The target is a bacterial RNA-directed DNA polymerase, or possibly one domain of it.

Target sequence: MNTDDPELALLRAEDRVLEIQTKLHRWARDDPHRQFGDLFNLVTDPAFLLVAWDRVRGNKGAKTAGVDGRTALSIVLRVGVEEFLDGLRASLKDRKFRPLPVRERMIPKPGGKLRRLGIATITDRVVQASVKLVLEPIFEADCAPRGADFTG

Starting minibinder sequence: QKLFLDPDALEYVLGLLSDVLGSKIFQKLINVAKMIHSYSKSDDDDDEEEYEEIDEKLDAIYEELQKEKLPPDTQIILTAIAQMLYQEFQESQ

Every structure and outcome here reflects a computed prediction of the interface, not a laboratory measurement.

## Design 1: F4L/D46N

F4L/D46N is predicted to leave the stability of the complex about unchanged, so the starting design remains the parent, the best so far and the base for further swaps. In the binder's opening loop, Phe4 rests against target Lys132, Glu136 and Phe139, whereas the smaller leucine only grazes Phe139. The ring therefore appears dispensable. Binder loop position 46 makes no lasting target contact with either side chain.

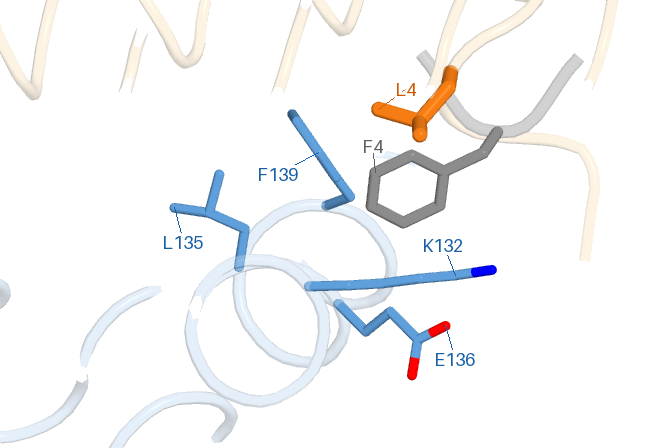
F4L is shown with the old side chain in gray, the new one in orange, and target Lys132, Leu135, Glu136 and Phe139 in blue. The close-ups each come from a single predicted structure, whose polar contacts are dashed; the text goes by what most predictions agree on, which may be fewer bonds.

## Design 2: V13M/D73I

V13M/D73I is predicted to destabilize the complex greatly and is dropped. In the parent, Val13 of helix 1 meets target Leu135 and Phe139, while Asp73 of helix 4 touches target Phe40 and forms a salt bridge with Arg95. Methionine may be too long for its site, and isoleucine cannot pair with a charge. The new binder cannot be placed reliably on the target, so neither explanation can be checked.

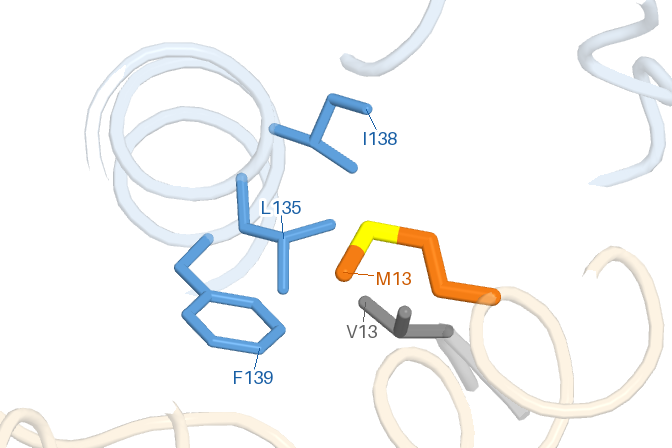
V13M appears beside target Leu135, Ile138 and Phe139.

## Design 3: Y39E/D46Q/Q90V

With Y39E/D46Q/Q90V, predicted stability holds steady and the parent stays. Binder positions 39, in helix 2, and 46, in a loop, have no persistent target partner before or after. Gln90 of helix 4 only brushes target Arg116 and Leu117, so valine has little to lose. Even large chemical changes can pass unnoticed outside the main interface.

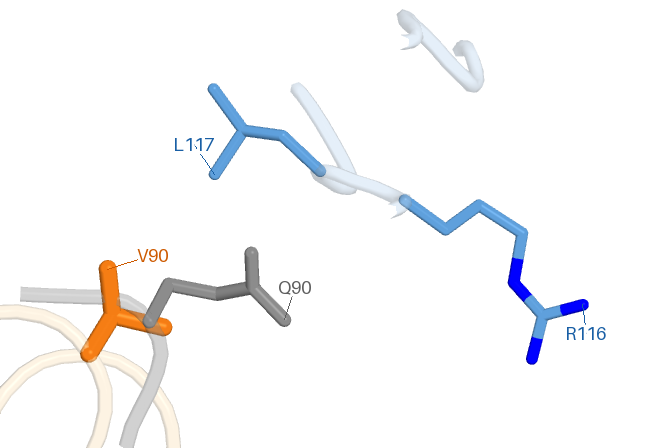
Q90V is drawn with target Arg116 and Leu117.

## Design 4: L16D/S18G/Q75T

The swaps L16D/S18G/Q75T are predicted to destabilize the complex and are not kept. Leu16 of binder helix 1 lies against target Phe36, but aspartate meets Gln35 instead, plausibly because a carboxylate is a poor partner for an aromatic face. Glycine gives up binder loop Ser18's faint touch on target Gln35. In helix 4, the shorter threonine loses Gln75's hydrogen bond to target Arg98. Any of these could contribute.

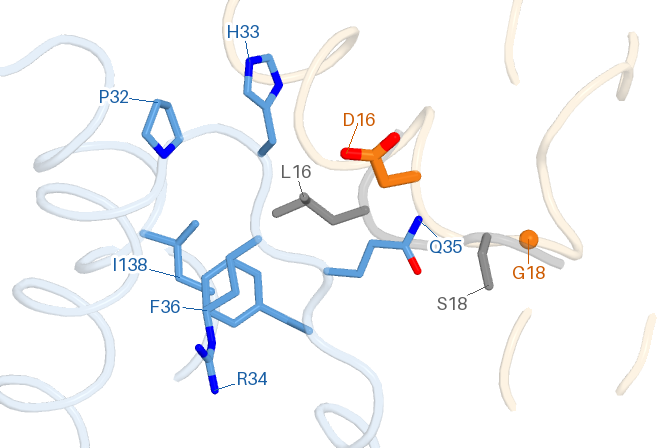
L16D/S18G is shown with target residues including Gln35 and Phe36.

## Design 5: L16A/I77A

Destabilization is also predicted for L16A/I77A, leaving the parent in place. Binder Ala16 trades leucine's packing against target Phe36 for a hydrogen bond between their backbones. In helix 4, Ala77 no longer reaches target Phe40 as isoleucine does. The binder shifts, and its Gln83 loses a hydrogen bond to target Gln128. The missing hydrophobic bulk probably helps to seat the parent, though the two swaps cannot be separated.

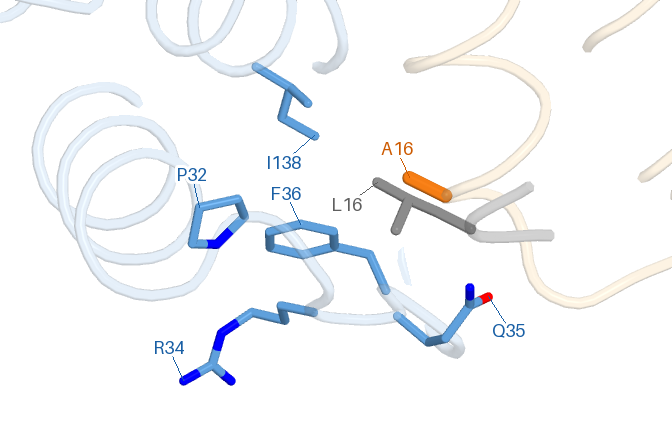
L16A is viewed with target Pro32, Gln35, Phe36 and Ile138.

## Design 6: Q66Y/D73G

Q66Y/D73G is predicted neither to stabilize nor to destabilize the complex, and is not carried forward. In binder helix 3, Gln66's hydrogen bond to the backbone of target Pro99 gives way to tyrosine lying against Arg98. Binder Gly73 loses the salt bridge and only skims target Phe40 and Arg95. Either that bridge is dispensable, or gains such as a hydrogen bond from binder Tyr51 to the target Arg116 backbone offset it.

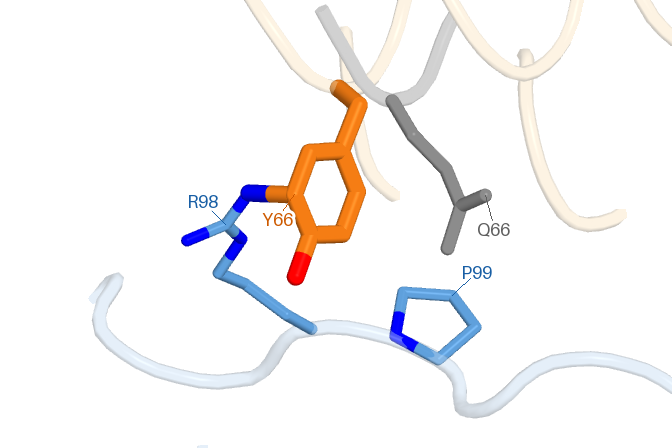
Q66Y appears next to target Arg98 and Pro99.

## Design 7: V13W/I77D/T79L

For V13W/I77D/T79L the prediction is a strongly destabilized complex, and the parent stands. No trustworthy binding arrangement emerges, so only the old contacts offer clues. Binder Val13 meets target Leu135 and Phe139, while Ile77 and Thr79 of helix 4 meet target Phe40 and Pro99, respectively. Tryptophan or leucine may crowd these sites, and aspartate would bring a charge to a nonpolar surface.

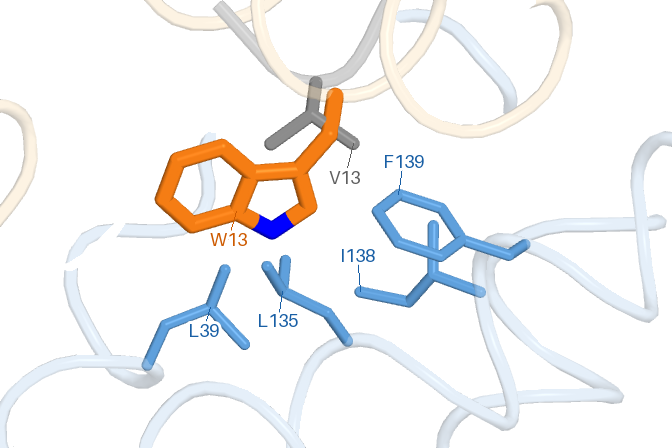
V13W is drawn among target Leu39, Leu135, Ile138 and Phe139.

## Design 8: L5S/Y12H/S18A

L5S/Y12H/S18A is predicted to stabilize the complex and becomes the parent. In binder helix 1, Tyr12 leans on target Pro32 and Ile138; histidine instead hydrogen-bonds to the Pro32 backbone and touches Asp142. Its smaller, polar ring may suit these partners better. In the binder's loops, Ser5 gives up leucine's contact with target Phe139, and Ala18 loses a glancing one with Gln35. His12 is a plausible source of the gain, but it is not tested alone.

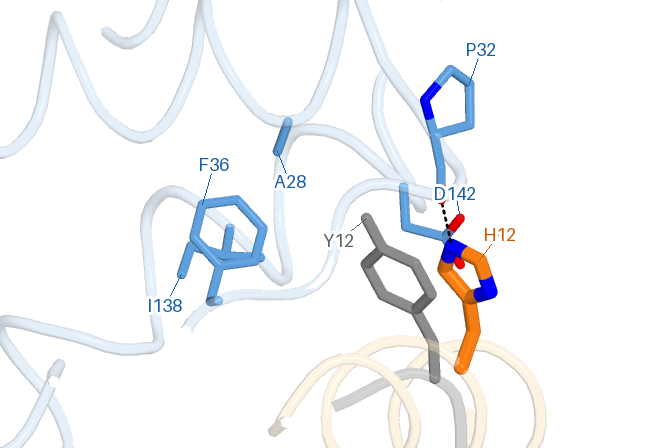
Y12H is shown with target Pro32, Ile138 and Asp142.

## Design 9: L16Q/L17P

On this parent, L16Q/L17P is predicted to destabilize the complex and is discarded. Binder Leu16 touches target His33 and Phe36 and shares a backbone hydrogen bond with Phe36, all of which Gln16 loses. In the adjoining binder loop, position 17 moves from target Leu39 to Phe36. Proline restricts backbone geometry and may distort this segment, which would also explain why binder His12 loses its bond to target Pro32.

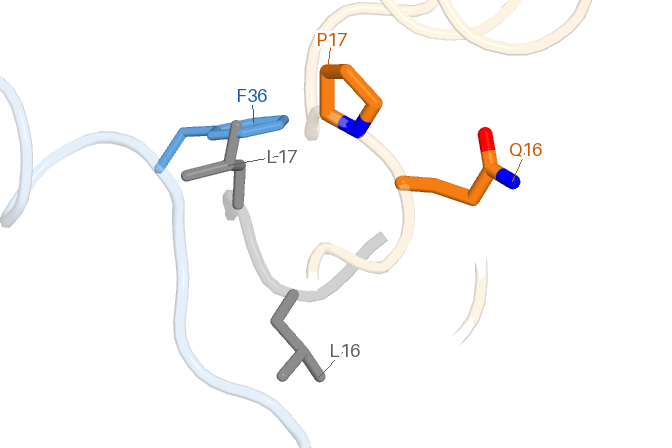
L16Q/L17P appears with target Phe36, the old binder overlaid on the new pose.

## Design 10: H12K/L16Y

H12K/L16Y makes little difference to predicted stability, so the parent is retained. Binder Lys12 loses histidine's hydrogen bond to target Pro32 but forms a salt bridge with Asp142. Binder Tyr16 lies against target Phe36 and Ile138, without the earlier backbone bond. The new charge pair and aromatic packing may roughly repay the lost hydrogen bonds.

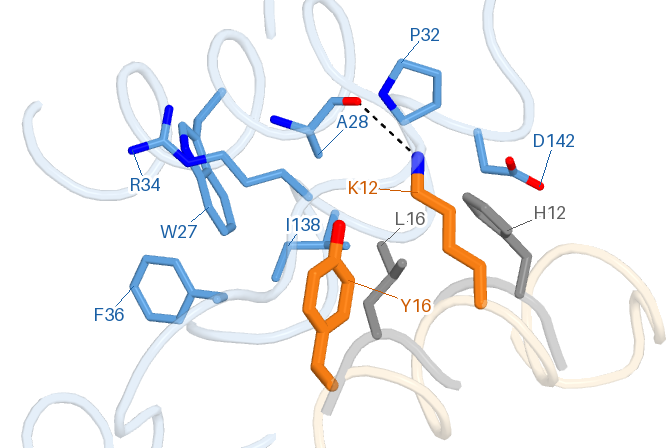
H12K/L16Y is drawn with target Pro32, Phe36, Ile138 and Asp142.

## Design 11: P72S/Q83F

Together, P72S/Q83F are predicted to stabilize the complex, and both pass into the parent. The two sit in binder helix 4. Ser72 keeps proline's contact with target Arg95 and adds a hydrogen bond to the Phe97 backbone. Phe83 gives up glutamine's hydrogen bond to target Gln128 but spreads across Ala120, Arg125 and Gln128. Long polar side chains have nonpolar stems, which may make this patch a good seat for a ring. Either swap, or both, could supply the gain.

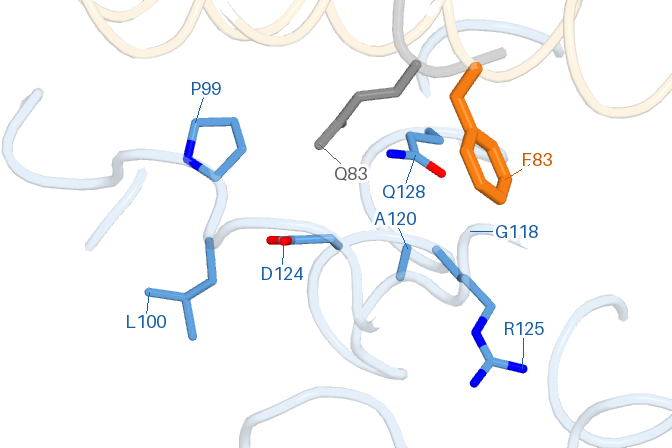
Q83F is shown with target residues including Ala120, Arg125 and Gln128.

## Design 12: D73E/I76F

A large destabilization is predicted for D73E/I76F, which is set aside. In binder helix 4, Glu73 still touches target Phe40 but loses the Arg95 salt bridge. Binder Phe76 keeps isoleucine's partners, target Phe40 and Phe97, and adds Leu92, Val127 and Val131. More contact need not mean a better fit, however: binder Tyr51 and Gln66 lose their hydrogen bonds to target Arg115 and Pro99. Since design 6 tolerates losing the bridge, the ring may be wedging the surfaces apart, although it is not tested separately.

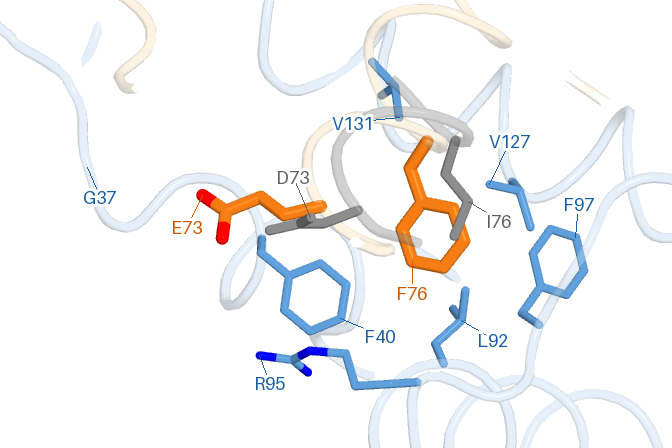
D73E/I76F appears among target Phe40, Leu92, Arg95, Phe97, Val127 and Val131.

## Design 13: L16Q/Q87E

L16Q/Q87E is predicted to stabilize the complex, giving a new parent. Where binder Leu16 simply rests against target His33 and Phe36, Gln16 hydrogen-bonds to the backbones of target Pro32 and Arg34. It also touches Phe36 and pairs with it backbone to backbone, as does binder Ala18. Position 87 in helix 4 has no lasting target contact either way, though its new charge could still matter.

Glutamine's amide can donate hydrogen bonds to exposed backbone carbonyls, which the leucine, alanine and aspartate side chains cannot. The same swap appears in design 9, suggesting that the neighboring proline, or the earlier parent, prevents this fit there.

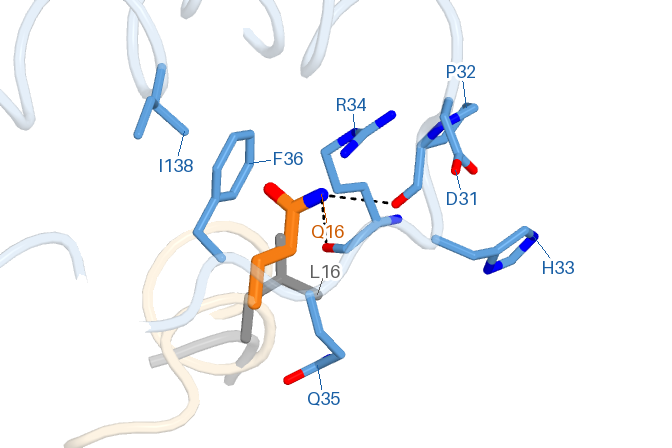
L16Q is viewed with target Pro32, His33, Arg34, Gln35 and Phe36.

## Design 14: F4L/S5I/I25L

The complex is predicted to be destabilized by F4L/S5I/I25L, so the parent stays. Binder loop Ile5 gains contact with target Phe139, while position 4 and helix 2 position 25 remain unengaged. Meanwhile binder Leu3 leaves target Phe139, binder Gln1 leaves target Cys143, and binder Ala18 loses its backbone bond to target Phe36. The opening loop may rearrange at a net cost.

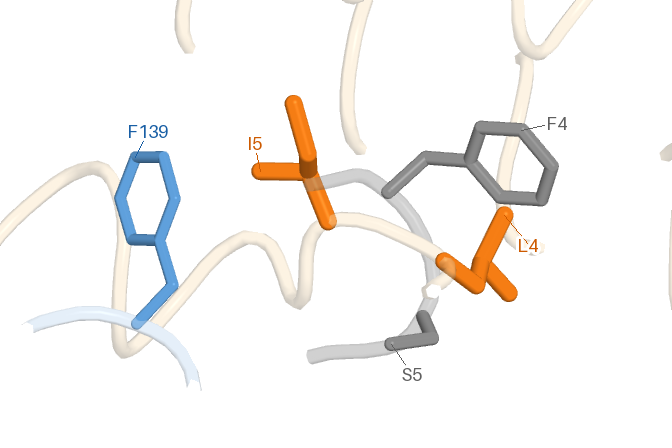
F4L/S5I is shown with target Phe139, the old binder superimposed on the new pose.

## Design 15: H12Q/E50L

H12Q/E50L leaves predicted stability much the same and is not adopted. Binder Gln12 preserves the hydrogen bond to the target Pro32 backbone and still touches Asp142, though without histidine's hydrogen bond to it. Another donor of similar reach thus seems adequate. Position 50 in binder helix 3 has no regular target partner in either form.

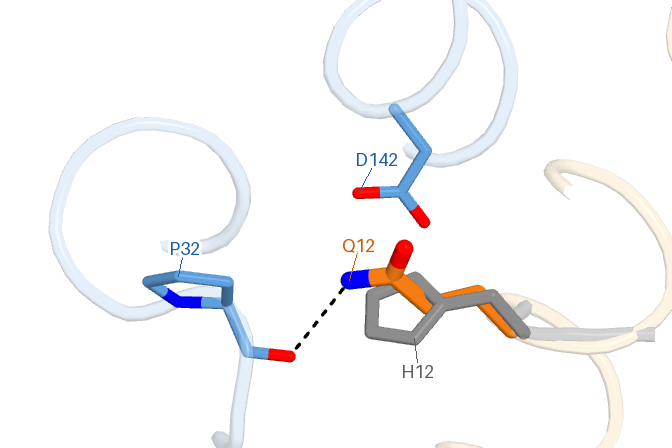
H12Q is drawn with target Pro32 and Asp142.

## Design 16: L10H/Y62D/A80L

L10H/Y62D/A80L is predicted to destabilize the complex severely and is dropped. In the parent, Leu10 of helix 1 grazes target Phe139, Tyr62 of helix 3 meets target Val102, and Ala80 of helix 4 nestles against target Gln128 and Val131. Leucine may overfill alanine's space, and aspartate replaces a packing ring with a charge. The binder's new placement is too uncertain to show which swap matters.

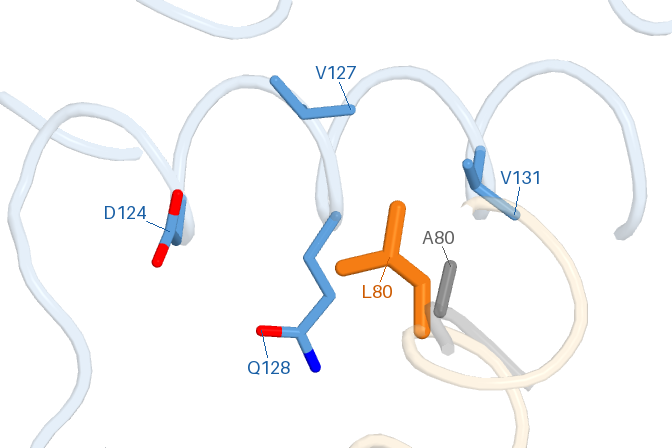
A80L appears with target Asp124, Val127, Gln128 and Val131.

## Design 17: Q66K/Y86F

Q66K/Y86F is predicted to destabilize the complex, and the parent is kept. Binder Gln66 hydrogen-bonds with target Arg98 and the Pro99 backbone, whereas lysine holds no steady contact, perhaps repelled by the arginine. In helix 4, Tyr86 hydrogen-bonds to the target Gly118 backbone; phenylalanine lacks the hydroxyl and only skirts that strand. Both swaps remove polar anchors, so neither can be blamed alone.

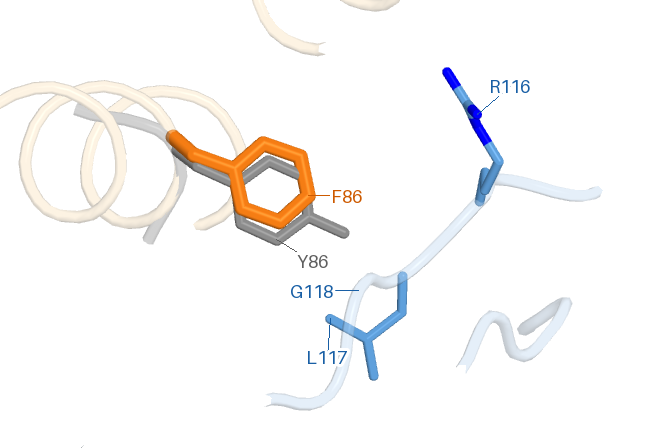
Y86F is shown beside target Arg116, Leu117 and Gly118.

## The overall best and what the target favors

Design 13 is the overall best. It carries L5S/Y12H/L16Q/S18A/P72S/Q83F/Q87E and is predicted to form a far more stable complex than the starting binder, with a confidently modelled interface.

Final sequence: QKLFSDPDALEHVLGQLADVLGSKIFQKLINVAKMIHSYSKSDDDDDEEEYEEIDEKLDAIYEELQKEKLPSDTQIILTAIAFMLYEEFQESQ

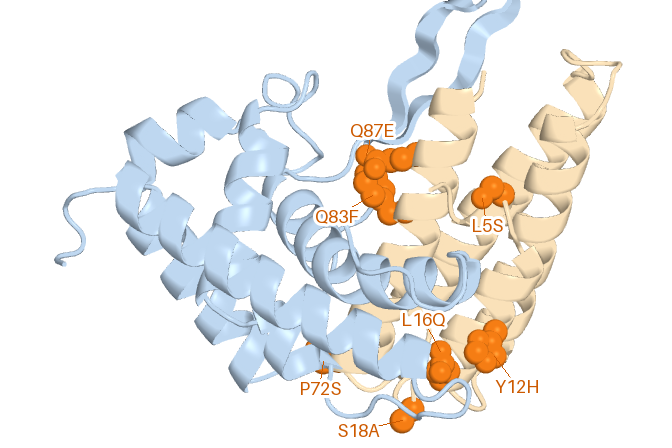
The whole final complex shows the target in pale blue, the binder in pale orange, and the side chains that differ from the start as orange spheres.

The predictions favor a closely fitted, mostly nonpolar face on binder helix 4. Ile76 sits against target Phe40 and Phe97, small Ala80 against target Gln128 and Val131, Ile81 against target Leu135, and aromatic Phe83 against target Ala120 and Gln128. On helix 1, compact Val13 suits target Ile138 and Phe139.

Around this core, they favor side chains that donate hydrogen bonds to the target's backbone: histidine or glutamine at binder position 12, glutamine at 16 and 66, serine at 72 and tyrosine at 86. Binder Glu48, Asp55 and Asp73 complement target Lys109, Arg116 and Arg95, although the last pairing appears replaceable. Binder positions 39, 46, 50 and 90 seem tolerant.

The warnings are inferences, because the swaps come in groups. The predictions disfavor extra bulk at binder positions 13, 76 and 80, aspartate at 16, 62 or 77, trimming both 16 and 77 to alanine, proline at 17, and losing the hydrogen bonds at 66 and 86 together.